Q: The target is 4a-hydroxytetrahydrobiopterin dehydratase from Alphaproteobacteria: MDPICEACLETADPADQKDIDAFTASSKEWMLVVEDNTPKLTKVYKFANFEEAQDYTNKVSRLAEDVGHHPVIVLQWGSVQVTWWSHKIKNIHPLDLILAERCDLAYAETKQIQV

The starting minibinder is: RNPFTIERALEIARELARRLRSRSGRPYFAFARKRPGRPPEVIIVGDDDDPEEALAEARRLAEQ

Co-folded model of the target and the binder:
């Protein structure tokens, strides 16, 4: 049985503010912003070129499809901005925090360079 | 360096729109945006099995 996107339900409960604050405190490049009375989590990832940025965009799209919940992605030469929130509740859901962390893991995979 | 023009962004947006699909099989909204004094952007909005809401978000972003 495939997992259900709990963030996609109209009855979903938003994340507790303490959890959002803890996440942004530990993951300092993630920012909490409010747009049209809707809190959202956003981060800009930087890359050496467009090909790396596009590869990362593909990984984020796959993460989103695996769960059935999608961010807004802004792809530029050398950067990708990823913004997570839940449209149905117009707020941040705990799944958004989980997916933001997975985006960080995918970034590490994309930047995987032998040291 | 590889140049990144609005024409290149449009090509990439078209490719992503063709290739990406939601779980329901509907296409993503992908488009290019160029604002004065800013580099070209490719914007991707996925469908949480609610295409009307995804389209509304895409329109909002295109107006920025």

A: Every structure and effect described here is a computed prediction, with no laboratory measurement behind it.

Q: What does the first trial, p.Ile12Thr + p.Glu15Arg in the binder's first helix, do?

A: It ranks better and becomes the running best. Thr12 rests against target Phe50 as isoleucine did, and position 15 still has no steady partner. Elsewhere, binder Arg26 gains a salt bridge to target Glu65, which may help, but neither mutation can be credited alone.

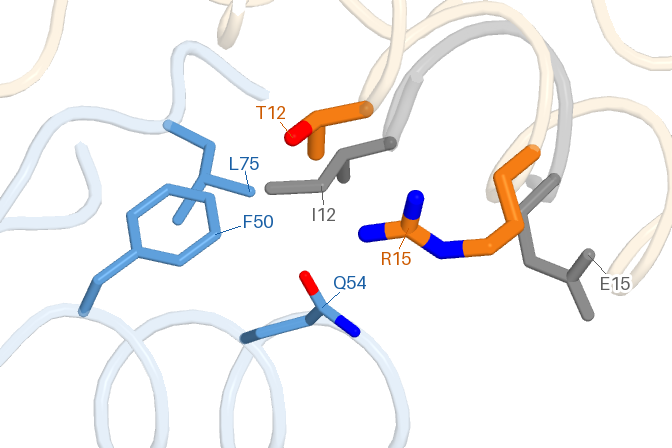
The p.Ile12Thr + p.Glu15Arg sites near target Phe50, Gln54 and Leu75, with old side chains gray, new ones orange and target residues blue. Dashes in these pictures mark polar contacts in a single prediction; only those that persist from model to model count as bonds in the text.

Q: What about p.Leu20Phe in that helix, with p.Arg33Lys + p.Glu41Gln in the strands?

A: The combination ranks worse. Phe20 sits more fully against target Asn58 and Ser61 than leucine did, Lys33 loses a faint contact with target Val74, and Gln41 keeps the hydrogen bond to target Gln76. Binder Asp47 loses its backbone hydrogen bond to target His70, possibly offsetting the added packing.

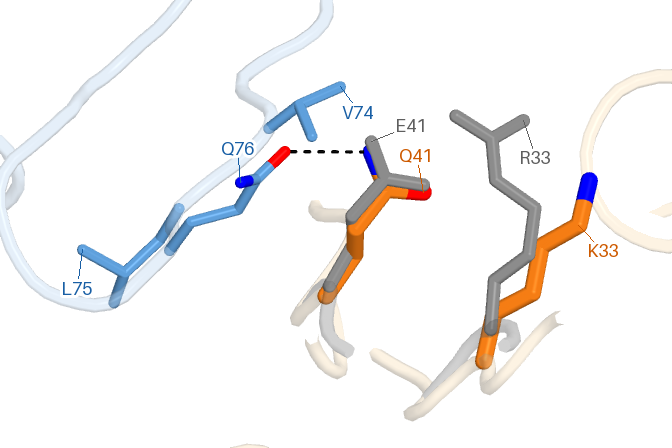
The p.Arg33Lys + p.Glu41Gln sites beside target Val74, Leu75 and Gln76.

Q: How do the loop mutations p.Phe4Tyr + p.Gly46Thr fare?

A: They are predicted to be deleterious. Tyr4 preserves the contacts with target Phe50 and Trp77. Thr46 presses on target His70, which glycine only grazed, while binder Tyr28 loses its packing there and Asp47 its backbone hydrogen bond. The added side chain may disturb this loop's fit.

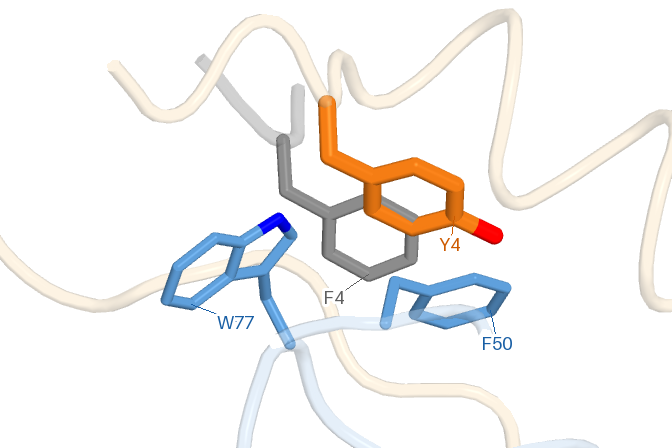
The p.Phe4Tyr site with target Phe50 and Trp77.

Q: And p.Leu20Tyr + p.Pro39Gln?

A: This pair ranks higher and is carried forward. Where leucine made only light contact, Tyr20 lies along target Thr57, Asn58 and Ser61 and hydrogen-bonds to Asn58's side chain and backbone. A ring with a hydroxyl plausibly suits this polar helix face. Binder Arg15 and Leu16 also engage target Gln54. Loop residue 39 still only brushes target Gln76, though it could contribute indirectly.

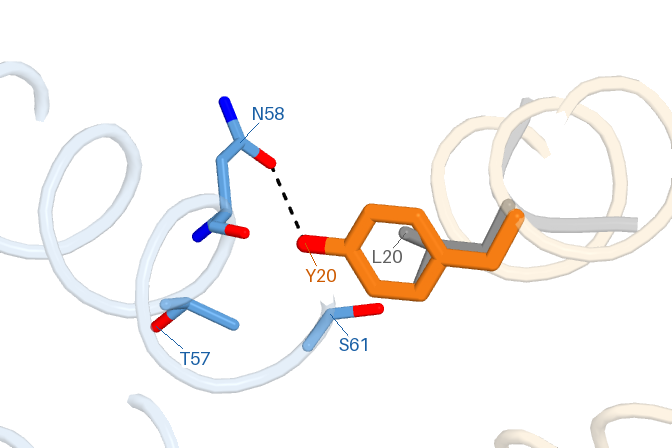
The p.Leu20Tyr site with target Thr57, Asn58 and Ser61.

Q: What happens with p.Tyr20Asn + p.Arg60Lys + p.Gln64His?

A: The design ranks far lower. Asn20 loses the tyrosine's contacts, suggesting that polarity without reach is insufficient. In the binder's second helix, position 60 switches its salt bridge from target Glu35 to Asp36, while terminal His64 loses a marginal contact with Glu35. Any of these could contribute.

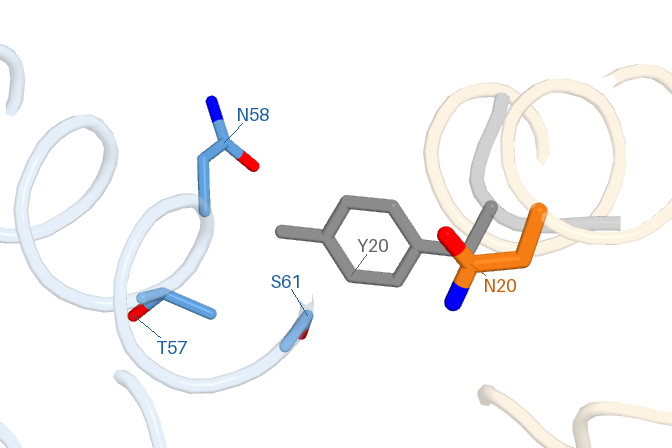
The p.Tyr20Asn site facing target Thr57, Asn58 and Ser61.

Q: How about p.Tyr28Arg + p.Val42Trp + p.Ile43Leu?

A: That set is predicted to be strongly deleterious, and the binder can no longer be placed reliably. In the running best, loop residue Tyr28 packs against and hydrogen-bonds to target His70, Val42 pairs backbones with target Leu75, and Ile43 skims target Ile73 and Val74. Bulky tryptophan might disrupt the strand pairing, but there are no dependable new contacts to judge from.

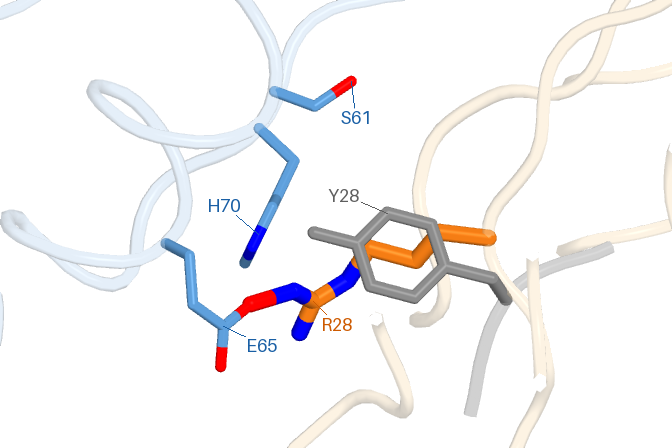
The p.Tyr28Arg site with target Ser61, Glu65 and His70.

Q: What does p.Asp48Tyr + p.Leu61Tyr + p.Gln64Arg do?

A: It ranks far worse. Binder Asp48 nestles against target Cys8 and His69 and hydrogen-bonds to His69 and His70; tyrosine trades all this for packing on target His87. Tyr61 adds a hydrogen bond to target Thr83, and Arg64 a salt bridge to target Glu35, but these apparently cannot replace the aspartate's network.

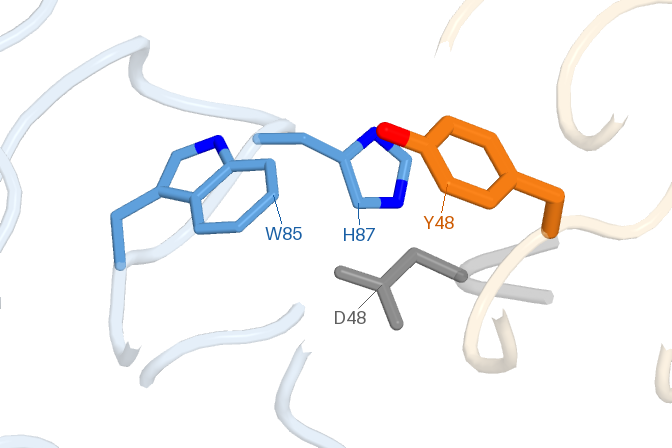
The p.Asp48Tyr site near target Trp85 and His87, with the old binder laid onto the new pose.

Q: And p.Pro3Ser + p.Gly46Ala, both in loops?

A: Together they rank lower. Position 3 has no steady target contact either way. Ala46 settles against target His70, while binder Asp47 loses its backbone hydrogen bond to that residue, as in the Thr46 trial. Even a methyl group may shift this loop.

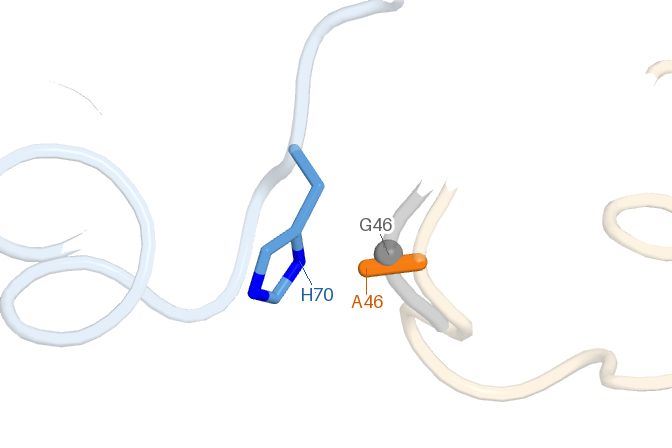
The p.Gly46Ala site beside target His70.

Q: What comes of p.Thr12Val + p.Gln39Pro?

A: The result ranks much lower. Val12 still touches target Phe50, and the restored Pro39 still grazes target Gln76. However, binder Arg15 and Leu16 release target Gln54, and Tyr20 loses its hydrogen bond to the backbone of target Asn58. The first helix may sit differently, through either mutation.

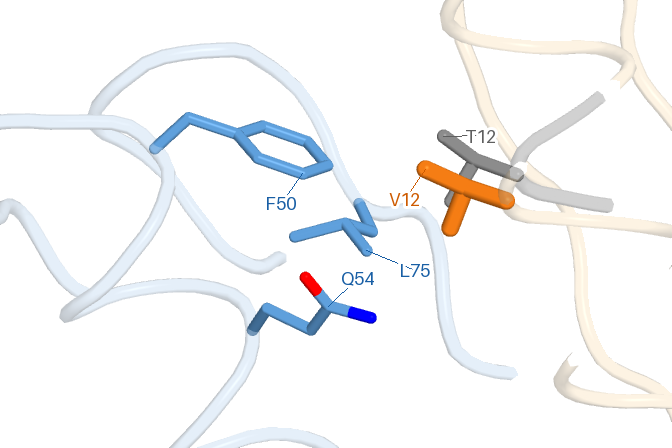
The p.Thr12Val site with target Phe50, Gln54 and Leu75.

Q: How does p.Ile44Tyr + p.Gly46Asp compare?

A: It ranks far worse, with no trustworthy arrangement of the complex. In the running best, Ile44 pairs its backbone with target Ile73, and Gly46 lies close to target His70 and Pro71. There may be too little room for a ring and a charged group here.

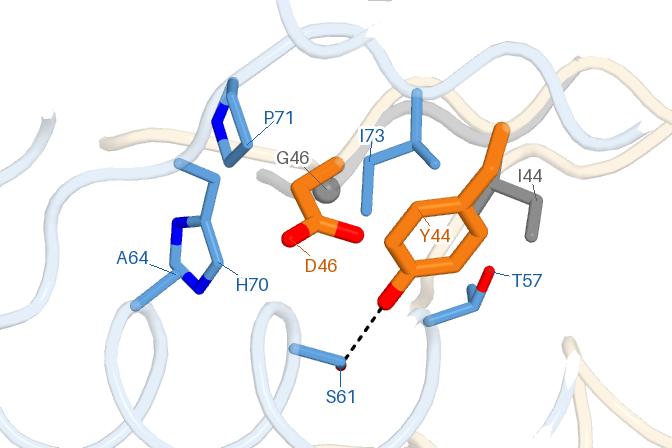
The p.Ile44Tyr + p.Gly46Asp sites among target residues including His70, Pro71 and Ile73.

Q: What about p.Ile44Leu + p.Glu57Gln?

A: The pair is predicted to be strongly deleterious. Leu44 keeps the backbone pairing with target Ile73 and adds packing there. In the binder's second helix, Gln57 still touches target Trp85 but loses glutamate's salt bridge to target Lys40 and contact with His87. The missing charge is a plausible cause, though it is not isolated.

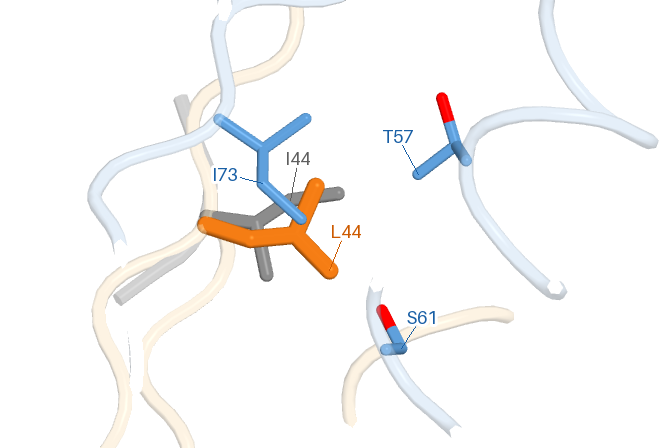
The p.Ile44Leu site with target Thr57, Ser61 and Ile73.

Q: And p.Pro40Tyr + p.Glu41Gln + p.Leu61Ile?

A: These rank much worse and leave the binder's placement uncertain. Beforehand, Pro40 skims target Leu75 and Gln76, Glu41 lies against target Val74 and Gln76, and Leu61 covers target Val72. Removing proline might loosen the entry to the pairing strand, but the contacts cannot identify the cause.

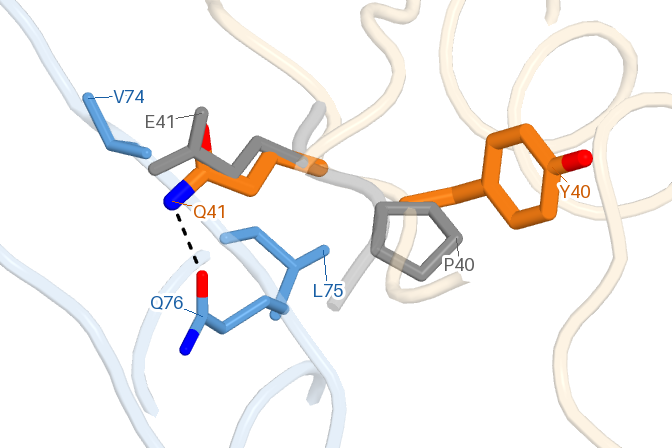
The p.Pro40Tyr + p.Glu41Gln sites near target Val74, Leu75 and Gln76.

Q: What is the effect of p.Tyr20Phe + p.Asp48Gln?

A: It is predicted to be strongly deleterious. Phe20 retains the ring's packing but, lacking a hydroxyl, loses the hydrogen bonds to target Asn58. The longer, uncharged Gln48 still bonds to the backbone of target His70 but leaves Cys8 and His69 for His87. Either loss could matter.

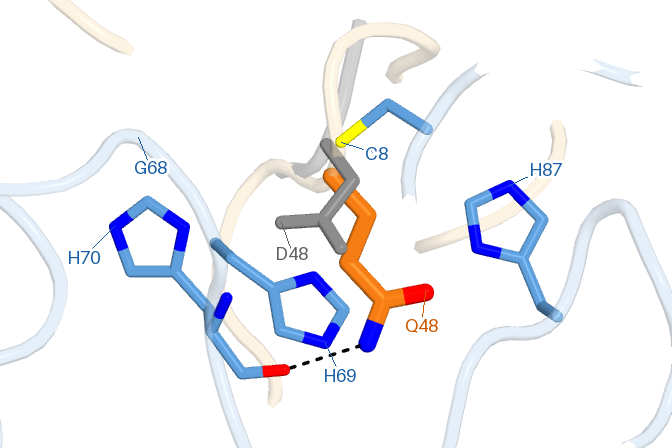
The p.Asp48Gln site with target Cys8, Gly68, His69, His70 and His87.

Q: How does p.Pro3Ser + p.Gly46Ala + p.Asp47Pro fare?

A: It is predicted to be beneficial and becomes the running best. Ser3 has no steady contact and Ala46 again meets target His70, but now position 47 keeps its backbone hydrogen bond to His70. Binder Arg26 also bonds to that histidine, and Asp49 gains a salt bridge to target Lys88. Since the other two mutations rank lower on their own, Pro47 makes the difference in this background, perhaps by holding the loop in a shape that accommodates alanine.

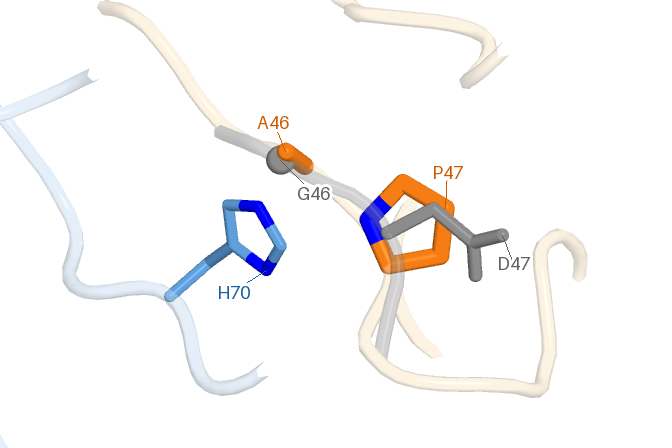
The p.Gly46Ala + p.Asp47Pro sites beside target His70.

Q: What about p.Arg14Glu + p.Arg19Glu + p.Ala58Leu in the helices?

A: This trial ranks lower. None of the new side chains steadily touches the target, and of the old ones only Arg19 brushed it, at Asn58. Binder Pro47 loses its hydrogen bond to target His70, but contacts at the mutated sites offer little explanation.

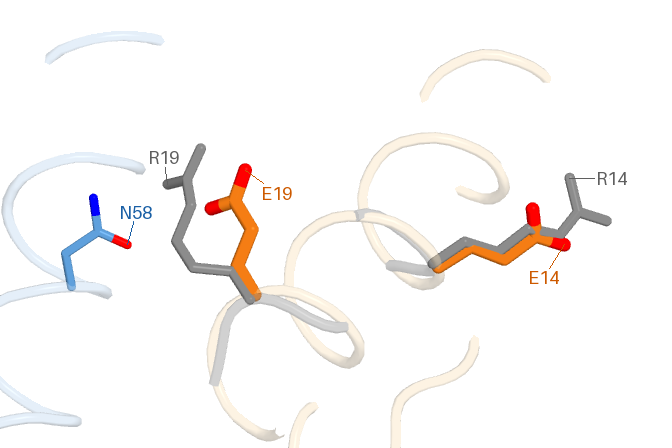
The p.Arg14Glu + p.Arg19Glu sites with target Asn58.

Q: And p.Phe4Met + p.Ser22Glu?

A: They are predicted to be neutral, so the running best stands. Met4 stays on target Phe50 while exchanging Trp77 for Gln76, and helix position 22 has no steady contact before or after. Position 4 seems to tolerate a flexible hydrophobic side chain.

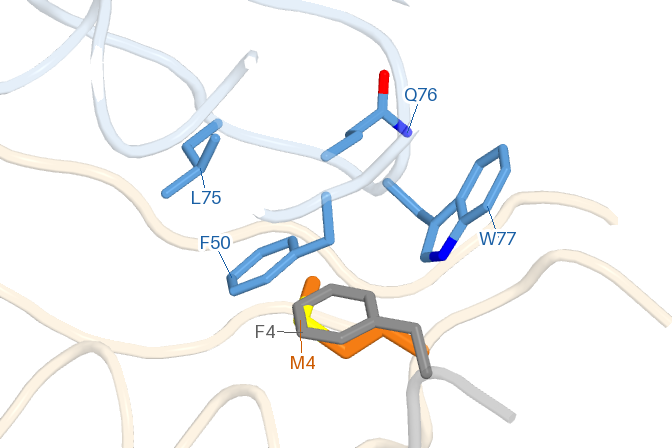
The p.Phe4Met site with target Phe50, Leu75, Gln76 and Trp77.

Q: Which design is best overall?

A: The one carrying p.Pro3Ser + p.Ile12Thr + p.Glu15Arg + p.Leu20Tyr + p.Pro39Gln + p.Gly46Ala + p.Asp47Pro ranks far better than the start, with a confidently predicted interface.

Its sequence is: RNSFTIERALETARRLARRYRSRSGRPYFAFARKRPGRQPEVIIVAPDDDPEEALAEARRLAEQ

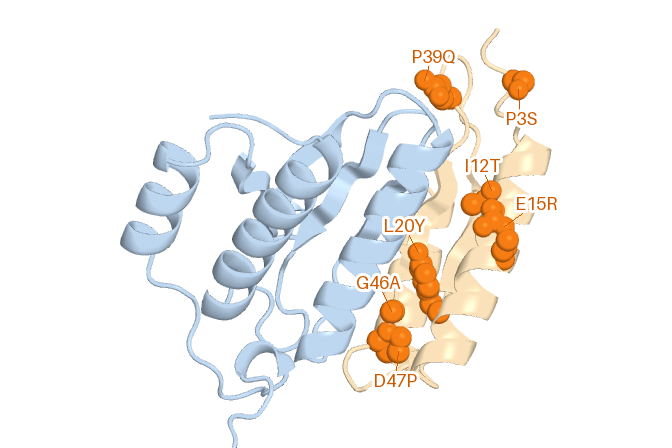
The final complex, with the target pale blue, the binder pale orange and side chains that differ from the start as orange spheres.

Q: What does this target want from a binder?

A: The predictions favor a binder strand whose Val42 and Ile44 pair backbones with target Leu75 and Ile73, supported by hydrophobic residues at position 4, on target Phe50, and position 61, on target Val72. Around these they favor specific polar contacts: Tyr20 reaching target Asn58, Arg15 meeting target Gln54, and a short, acidic Asp48 at target His69 and His70, with binder Tyr28, Ala46 and Pro47 alongside. Binder Arg26, Asp49 and Glu57 complement the charges of target Glu65, Lys88 and Lys40, respectively.

They disfavor designs that put large aromatics in the pairing strand, replace Tyr20 or Asp48, neutralize Glu57, or enlarge Gly46 without Pro47. Because the mutations come in groups, most of these single-position preferences remain inferences.